This design review concerns a binder for the target monoamine oxidase from Paracoccaceae; the sequence below may be one domain of it.

Target sequence: MSLFYEDVQTGASYTTPVHRITETDIADFCRLTRDHHPLHTDAAYARGAGFPGLIAHGLYGLALMEGLKTELHLYDESSIASLGWDKVRFRTPLLANDIVHVEMDFVAKRESRGRGVVTEAVRLMRGADVVMDAEHVSLIRIRG

The starting design is a 63-residue minibinder whose contacts come from two helices.

Starting design: ETLEEFAERQLAKMEAYLEKKLKAIEKNPDKELRKKQKEMVRKAMAKSRKPGKEILKEIRAKQ

Modelled complex:
């Protein structure tokens, strides 16, 4: 499926399949970003800080939201660029071994210089619980 | 709670959430939007079955 500007319907909602967050993923994110805070590397430290166990970086959750969203293949032929993320809020800790999915809604669209600017409300979910949320702005082609 | 029990509980919560979402979509008066949203939720449910089974299989193999 590839949505061009005209195909985007404000109010439409999309849901990804489930994904499990692994300790290996968290360790890889530490290595990639150079953020080795003991909350993300040492489960005993995390438990001492009051968490159930090892926690993922909030920014890992943000990156994962985009990655899982791309697996919906909404813009394969129409995507031009990401214009950015706004209003990023970390609501609850994201834990190693959490099973999550992404909810995304189209909340607004407008034409700008022959391109479509689409505002997406994006939520990382653990069951019914919102772990984090943000707005993403996509620049996409107009079919014409 | 074992890792397997934790995963089973989390997968069940996802399924319950999606079932609740299907029921809530029926209340939307926009017929065209309802049809599209239900299709997407059903696709997500179907697409989650294989990853869900693989999650449990992977956990069981390590035990």
């Amino acid at each position: 499926m590839s949505l061009f500007y005209e195909d985007v319907q404000t109010g439409a909602s999309y849901t990804t399949p489930v994904h499990r967050i692994t300790e290996t993923d968290i360790a890889d994110f530490c290595r990639l970003t150079r953020d080795h805070h003991p909350l993300h590397t040492d489960a005993a430290y995390a438990r001492g800080a009051g968490f159930p166990g090892l926690i993922a970086h909030g920014l890992y959750g943000l990156a994962l939201m985009e990655g899982l969203k791309t697996e919906l293949h909404l813009y394969d032929e129409s995507s031009i660029a990401s214009l950015g993320w706004d209003k990023v809020r970390f609501r609850t800790p994201l834990l190693a071994n959490d099973i999550v999915h992404v909810e995304m809604d189209f909340v607004a669209k407008r034409e700008s210089r022959g391109r479509g600017v689409v505002t997406e409300a994006v939520r990382l979910m653990r069951g019914a619980d919102v772990v984090m949320d943000a707005e993403h702005v996509s620049l996409i082609r107009i079919r014409g | 709670e074992t890792l397997e029990e934790f995963a089973e509980r989390q997968l069940a919560k996802m399924e319950a959430y999606l079932e609740k979402k299907l029921k809530a979509i029926e209340k939307n008066p926009d017929k065209e939007l309802r049809k599209k949203q239900k299709e997407m939720v059903r696709k997500a449910m179907a697409k989650s079955r294989k990853p869900g089974k693989e999650i449990l299989k992977e956990i069981r193999a390590k035990q």

The first helix lies along target strand residues Asn97 to Glu103 and the neighbouring Met125 to Ala128. Binder Leu3 and Phe6 sit against target Asn97, Gln10 and Leu11 against Ile99, and Met14 against Val18 and His101. Tyr17 reaches His101, Glu103 and Met125 and hydrogen-bonds to Glu103, while Lys21 forms a salt bridge with that same glutamate. The second helix follows target residues Gln9 to Arg20: Leu33 rests on Gly11 and Ala12, Met40 on Tyr14, Ala44 on Thr15, and Glu58 pairs with Arg20.

All structures and binding effects described here are computed estimates, and only experiments could confirm them. Each variant is compared with the template, meaning the best design so far.

### Isoleucine at position 48

The first variant puts isoleucine in place of Ser48, on the second helix. The mutation is predicted to be deleterious, so the starting design remains the template. Ser48 touches target Val18 and hydrogen-bonds to its backbone; Ile48 keeps the touch but cannot make the bond. The binder also shifts, and Tyr17 loses His101 and Met125. The likely cost is a polar side chain exchanged for one with no hydrogen-bonding group.

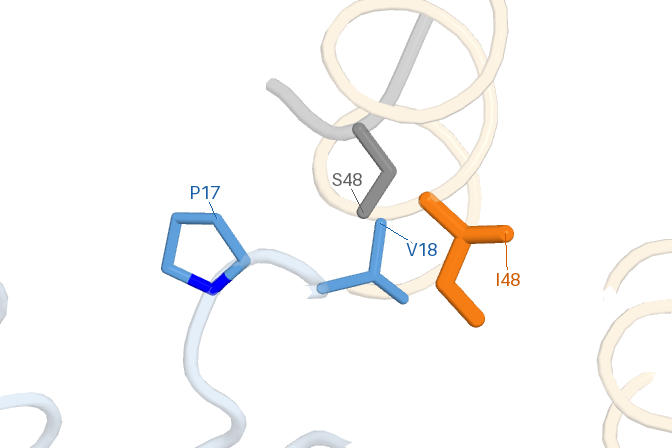
Isoleucine in place of Ser48, with target residues Pro17 and Val18; the old side chain is gray, the new one orange and the target blue. Throughout, dashed lines are the polar contacts of just the one model drawn; some don't hold up in repeat predictions, and the text doesn't count them.

### Glutamate at position 47

Here glutamate stands in place of Lys47, which rests on target Pro17. The variant ranks better and becomes the template. Oddly, Glu47 makes less of Pro17 than the lysine did. Elsewhere, Gln10 gains a hydrogen bond to the backbone of Asn97 and contact with Asp98 but leaves Arg126, and Lys21 loses its hydrogen bond to Ser13. These mixed changes do not clearly explain the predicted gain.

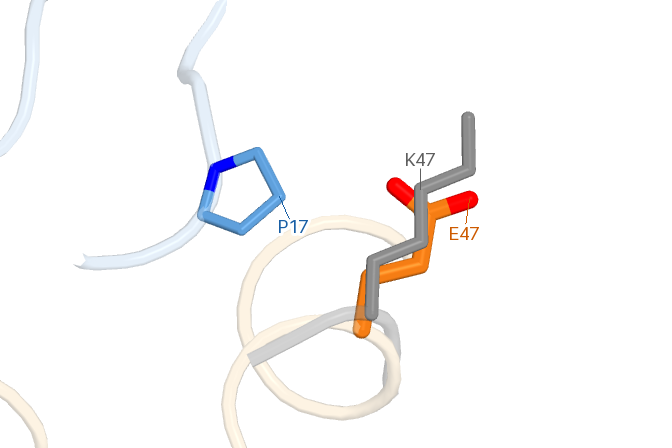
Glutamate in place of Lys47, shown beside target Pro17.

### Asparagine at position 10

Asparagine replaces Gln10 in the middle of the first helix. This mutation is predicted to be strongly deleterious, and the template stands. In the template, the Gln10 side chain hydrogen-bonds to the backbone of Asn97 and Ile99 and lies against Asp98. With Asn10, the model yields no dependable placement of the binder. Both side chains carry the same amide, so the shorter reach of asparagine is the probable problem.

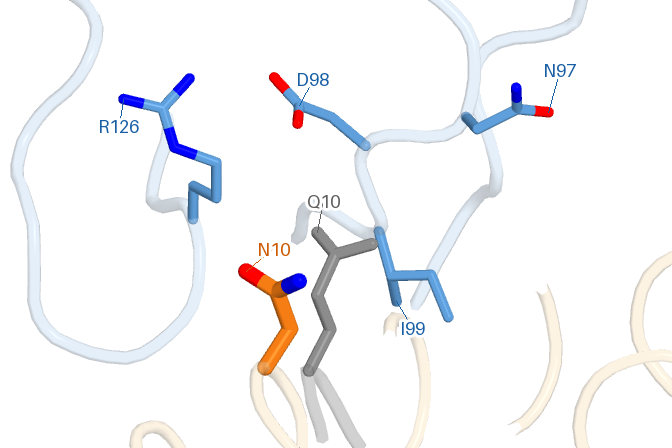
Asparagine in place of Gln10, with target residues Asn97, Asp98, Ile99 and Arg126.

### Glycine at position 7

The next variant has glycine in place of Ala7, a first-helix residue that only grazes target Ile99. It ranks far worse, leaving the template as it is. Again the predicted complex has no trustworthy arrangement. So little contact is at stake that the interface alone does not account for the size of the drop; glycine's known tendency to loosen helices may contribute.

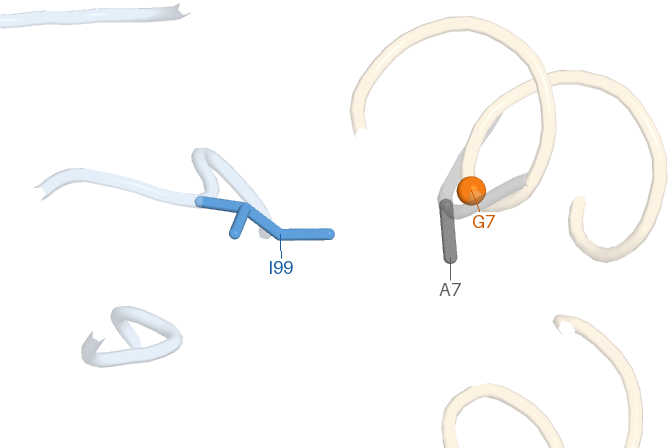
Glycine in place of Ala7, near target Ile99.

### Methionine at position 37 with proline at position 41

Two second-helix mutations come together: methionine in place of Gln37 and proline in place of Val41. The pair is predicted to be highly deleterious, so the template is retained. Gln37 hydrogen-bonds to the backbone of target Gly11, whereas Val41 has no steady target contact. No reliable binding arrangement emerges. Proline commonly disrupts helices, which may matter here, but the two effects cannot be separated.

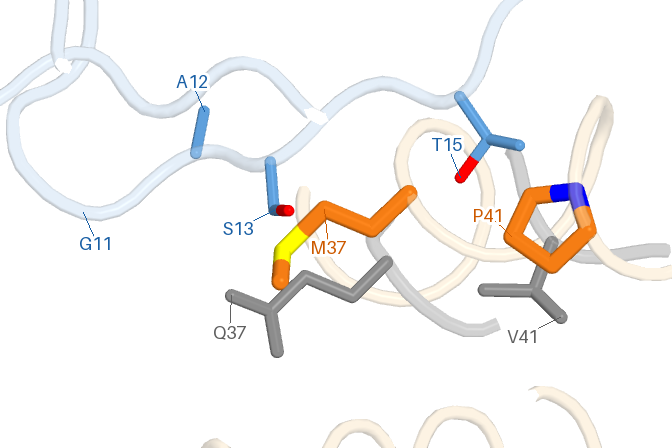
Methionine in place of Gln37 and proline in place of Val41, with target residues Gly11, Ala12, Ser13 and Thr15.

### Leucine at position 7 with tryptophan at position 44

This variant carries leucine in place of Ala7 and tryptophan in place of Ala44, one mutation on each helix. It ranks worse than the template, which is kept. The binder takes up a different position: Leu7 now meets Val18, and Trp44 leaves Thr15 for His73. Two larger side chains probably cannot fit the original arrangement, though the share owed to each is unknown.

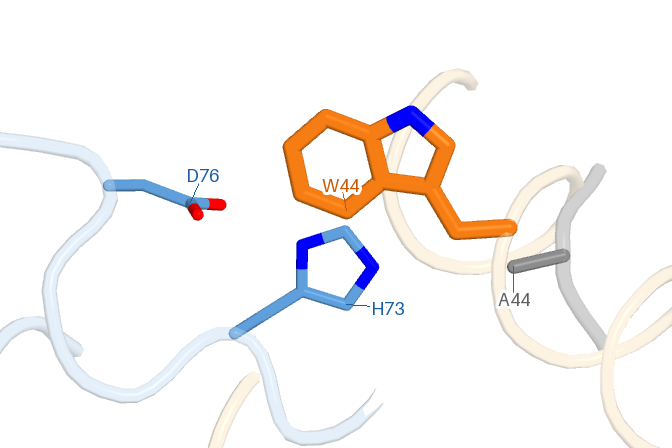
Tryptophan in place of Ala44, with target residues His73 and Asp76 and the old binder laid onto the new pose.

### Alanine at position 23

Alanine takes the place of Lys23 on the first helix. The mutation is predicted to be neutral, and the template does not change. Neither side chain has a steady contact with the target, so removing the lysine's length and charge costs the interface nothing visible.

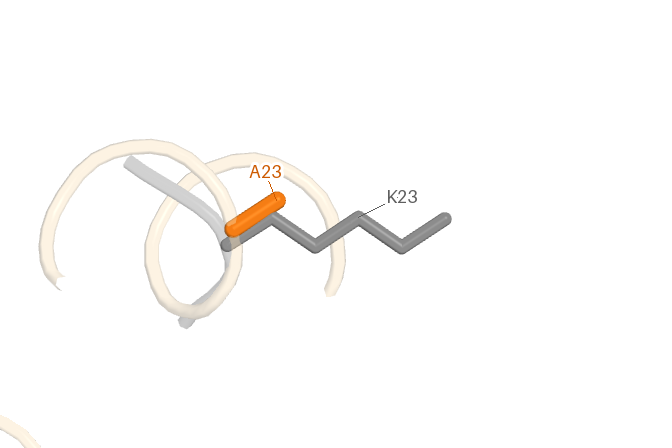
Alanine in place of Lys23, with no target residue close enough to be drawn.

### Leucine at position 44

Leucine now replaces Ala44 on its own. The variant ranks far worse, and the template holds. Leu44 still touches target Thr15, but other contacts move: Leu11 loses Val18, Lys36 loses its hydrogen bond to Gln9, and Gln10 exchanges its bond to the Asn97 backbone for one to Asp98. The extra bulk at a close contact probably disturbs the fit around it.

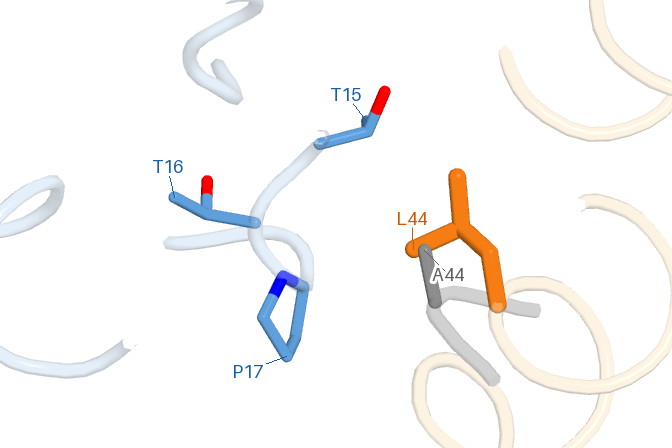
Leucine in place of Ala44, with target residues Thr15, Thr16 and Pro17.

### Arginine at position 17

Arginine stands in place of Tyr17, toward the end of the first helix's contact surface. This is predicted to be severely deleterious, so the template is unchanged. Tyr17 touches His101, Glu103, Met125, Gly127 and Ala128 and hydrogen-bonds to Glu103. Arg17 forms a salt bridge with Glu103, yet it loses His101 and Gly127 and comes close to the like-charged Arg123. The new charge pairing apparently does not repay the loss of the aromatic ring.

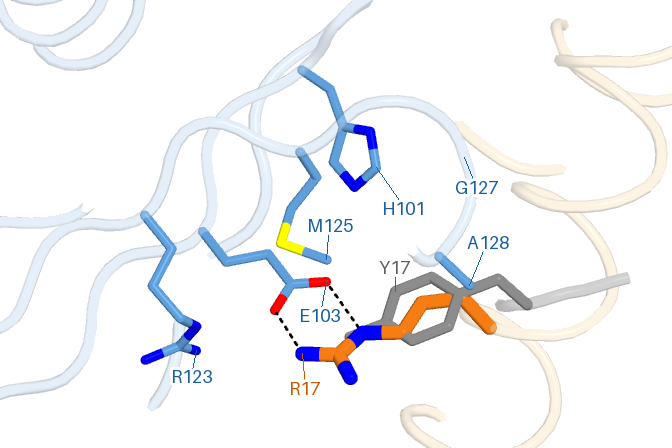
Arginine in place of Tyr17, with target residues His101, Glu103, Arg123, Met125, Gly127 and Ala128.

### Tyrosine at position 3

At the start of the first helix, tyrosine replaces Leu3. The variant ranks far worse, and the template stays. Tyr3 keeps contact with Asn97 and adds a hydrogen bond to the backbone of Ala96. The binder shifts, however: Phe6 leaves Asn97, and Gln10 loses both its bond to the Asn97 backbone and its contact with Asp98. A larger side chain here seems to gain one bond at its neighbours' expense.

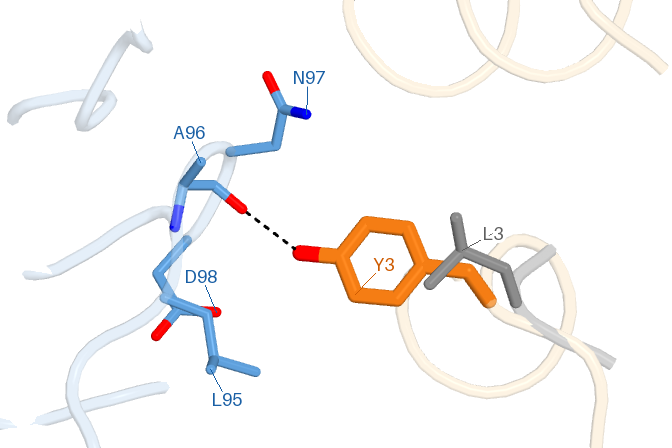
Tyrosine in place of Leu3, with target residues Leu95, Ala96, Asn97 and Asp98 and the old binder laid onto the new pose.

### Glutamate at position 21 with phenylalanine at position 59

Glutamate in place of Lys21 is combined with phenylalanine in place of Ile59. Together they are predicted to be strongly deleterious, and the template remains. Lys21 forms a salt bridge with target Glu103, although Arg123 is also nearby; Ile59 rests on Arg20. The variant has no dependable modelled placement. Glu21 would set like charges against each other at Glu103, a plausible cause, but Phe59 cannot be cleared of blame.

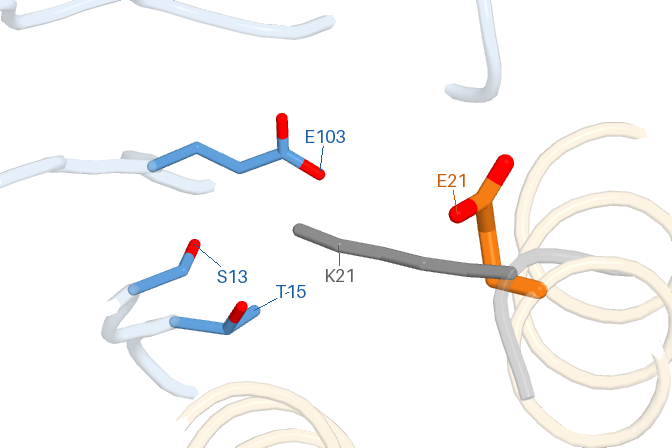
Glutamate in place of Lys21, with target residues Ser13, Thr15 and Glu103 and the variant laid onto the earlier design's pose.

### Glutamate at position 33

Glutamate replaces Leu33, near the start of the second helix. The variant ranks far worse, so the template carries on. Leu33 sits against target Gly11. With glutamate there, the predicted binder no longer settles reliably on the surface. A charged side chain is probably a poor substitute for a nonpolar one at this contact.

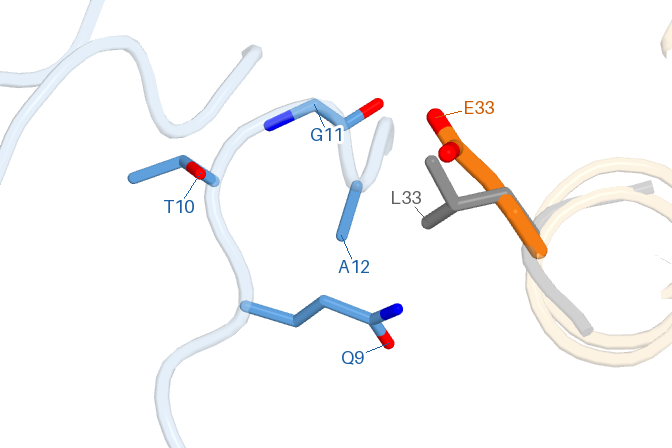
Glutamate in place of Leu33, with target residues Gln9, Thr10, Gly11 and Ala12 and the variant laid onto the earlier design's pose.

### Glutamine at position 17

Position 17 is changed again, this time with glutamine in place of Tyr17. The mutation is predicted to be highly deleterious, and the template is kept. The tyrosine's broad contact, from His101 across to Ala128, has no reliable replacement in the model. Glutamine is polar but uncharged, so repulsion from Arg123 cannot be the whole story at this position; loss of the aromatic ring fits both variants.

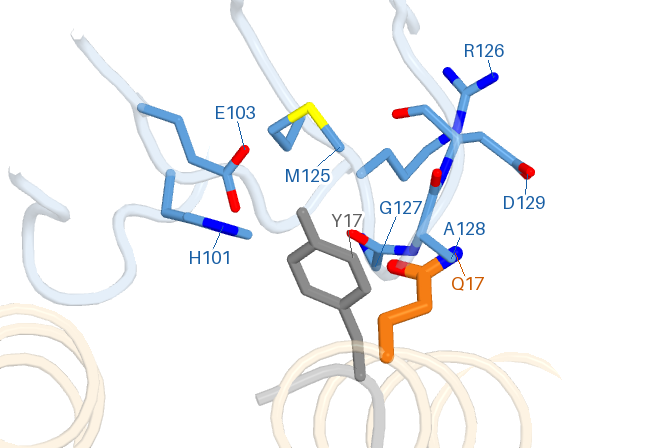
Glutamine in place of Tyr17, with target residues His101, Glu103, Met125, Arg126, Gly127, Ala128 and Asp129 and the variant laid onto the earlier design's pose.

### Arginine at position 6

Arginine takes the place of Phe6, which rests on target Asn97 from the first helix. This mutation is predicted to be beneficial, and the variant becomes the template. Arg6 gives up that contact and hydrogen-bonds to the backbone of Ala96. Gln10 now bonds to Asp98 and touches Arg126, though it loses its bond to the Asn97 backbone. A polar, charged side chain probably suits this polar stretch better than phenylalanine.

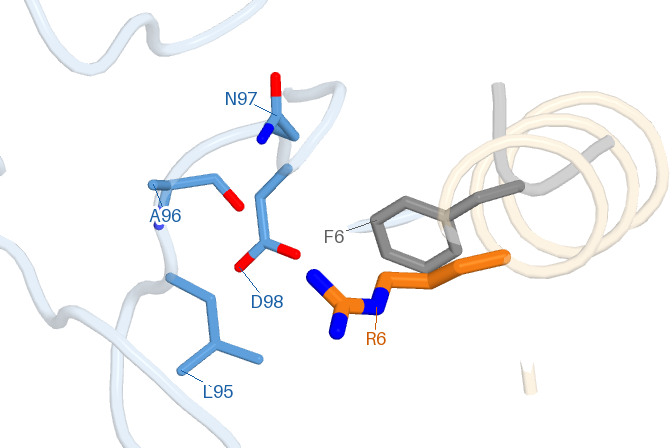
Arginine in place of Phe6, with target residues Leu95, Ala96, Asn97 and Asp98.

### Methionine at position 51

On the second helix, methionine replaces Pro51, which has no steady contact with the target. The variant ranks better and is the new template. Met51 reaches Val18, His19, Arg20 and Ile99. The likely benefit is a longer nonpolar side chain filling space that the proline left unused.

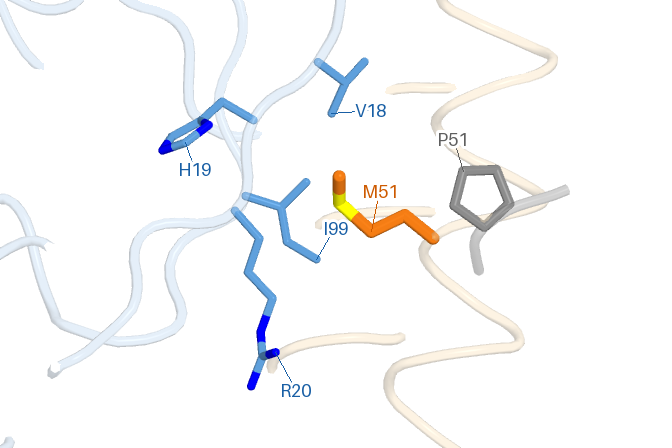
Methionine in place of Pro51, with target residues Val18, His19, Arg20 and Ile99.

### Glutamine at position 11

Glutamine stands in place of Leu11, whose side chain lies against target Ile99. The variant ranks worse, and the template is not replaced. Gln11 keeps only a faint touch on Ile99. Nearby, Leu3 loses Asn97, Arg6 loses the Ala96 backbone and comes close to Arg126, and Gln10 loses its bond to Asp98. Tyr17 does gain a hydrogen bond to Glu103. A polar side chain seems ill matched to nonpolar Ile99.

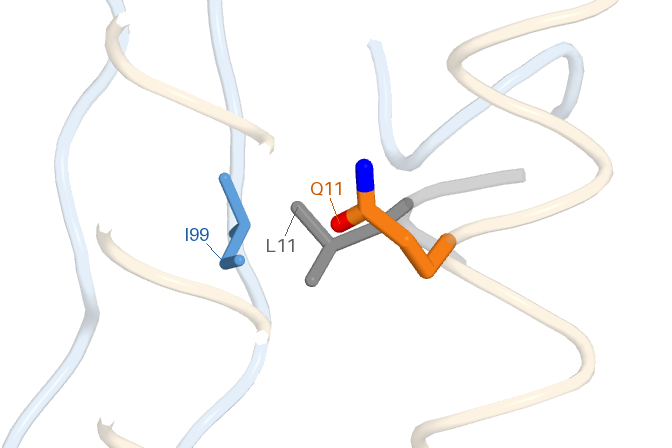
Glutamine in place of Leu11, beside target Ile99.

### Isoleucine at position 36 with valine at position 37

Two neighbours on the second helix change together: isoleucine in place of Lys36 and valine in place of Gln37. The pair is predicted to be beneficial, and this variant becomes the template. Lys36 has no steady contact in the previous template, while Ile36 meets Ala12 and Tyr14. Val37 touches Ser13 but gives up the glutamine's hydrogen bond to that residue's backbone. Added nonpolar contact may outweigh the lost bond, though neither mutation can be credited alone.

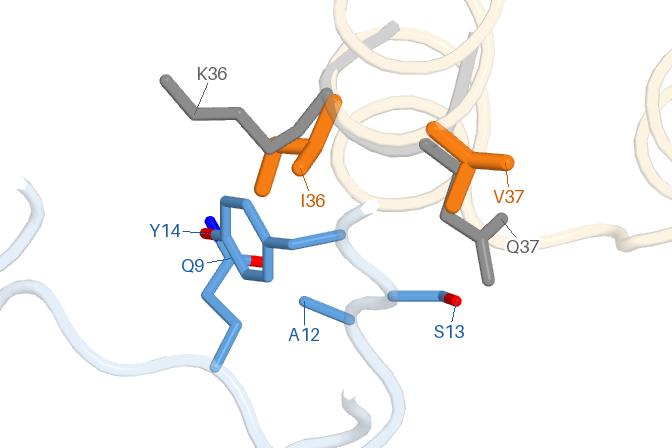
Isoleucine in place of Lys36 and valine in place of Gln37, with target residues Gln9, Ala12, Ser13 and Tyr14 and the old binder laid onto the new pose.

### The final design

This last template is the best design overall, and it ranks far better than the starting one. It carries Arg6, Ile36, Val37, Glu47 and Met51.

Final design: ETLEERAERQLAKMEAYLEKKLKAIEKNPDKELRKIVKEMVRKAMAESRKMGKEILKEIRAKQ

In its predicted complex, Arg6 forms a salt bridge with target Asp98 and hydrogen-bonds to the backbone of Ala96 and Asn97. Met51 rests on Pro17 and Val18.

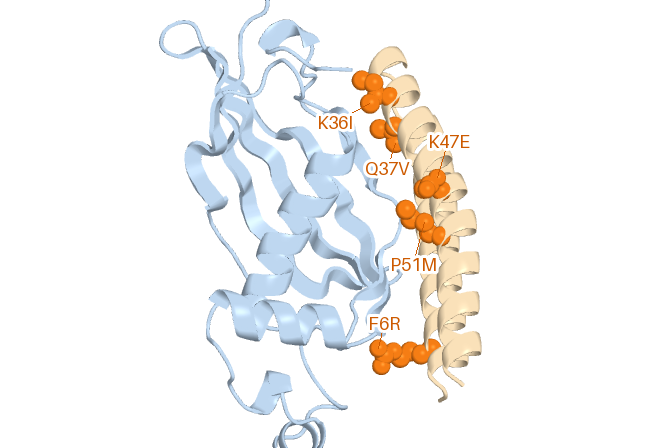
The whole final complex, with the target in pale blue, the binder in pale orange and the side chains that differ from the start as orange spheres.

### What this target wants from a binder

The predictions favor a first helix that combines nonpolar, aromatic and polar side chains. Leucine is preferred at position 3 over tyrosine, and at position 11, against Ile99, over glutamine. Position 10 favors glutamine's length over asparagine's. Position 17 calls for tyrosine, since neither arginine nor glutamine replaces it. Arginine suits position 6, near Ala96 to Asp98. Lysine at 21 pairs sensibly with Glu103, but its reversal was modelled only alongside another mutation.

On the second helix, the predictions favor nonpolar side chains at 33 and 51, a small alanine at 44, and serine at 48 to bond with the Val18 backbone. Isoleucine at 36 and valine at 37 are favored as a pair. Glutamate at 47 is favored too, for reasons the contacts leave open.

What to avoid is bulk at position 44, charge at 33, and glycine at 7. Proline at 41 is suspect rather than proven harmful, because it was modelled only with methionine at 37. Position 23 appears free to vary, at least to alanine.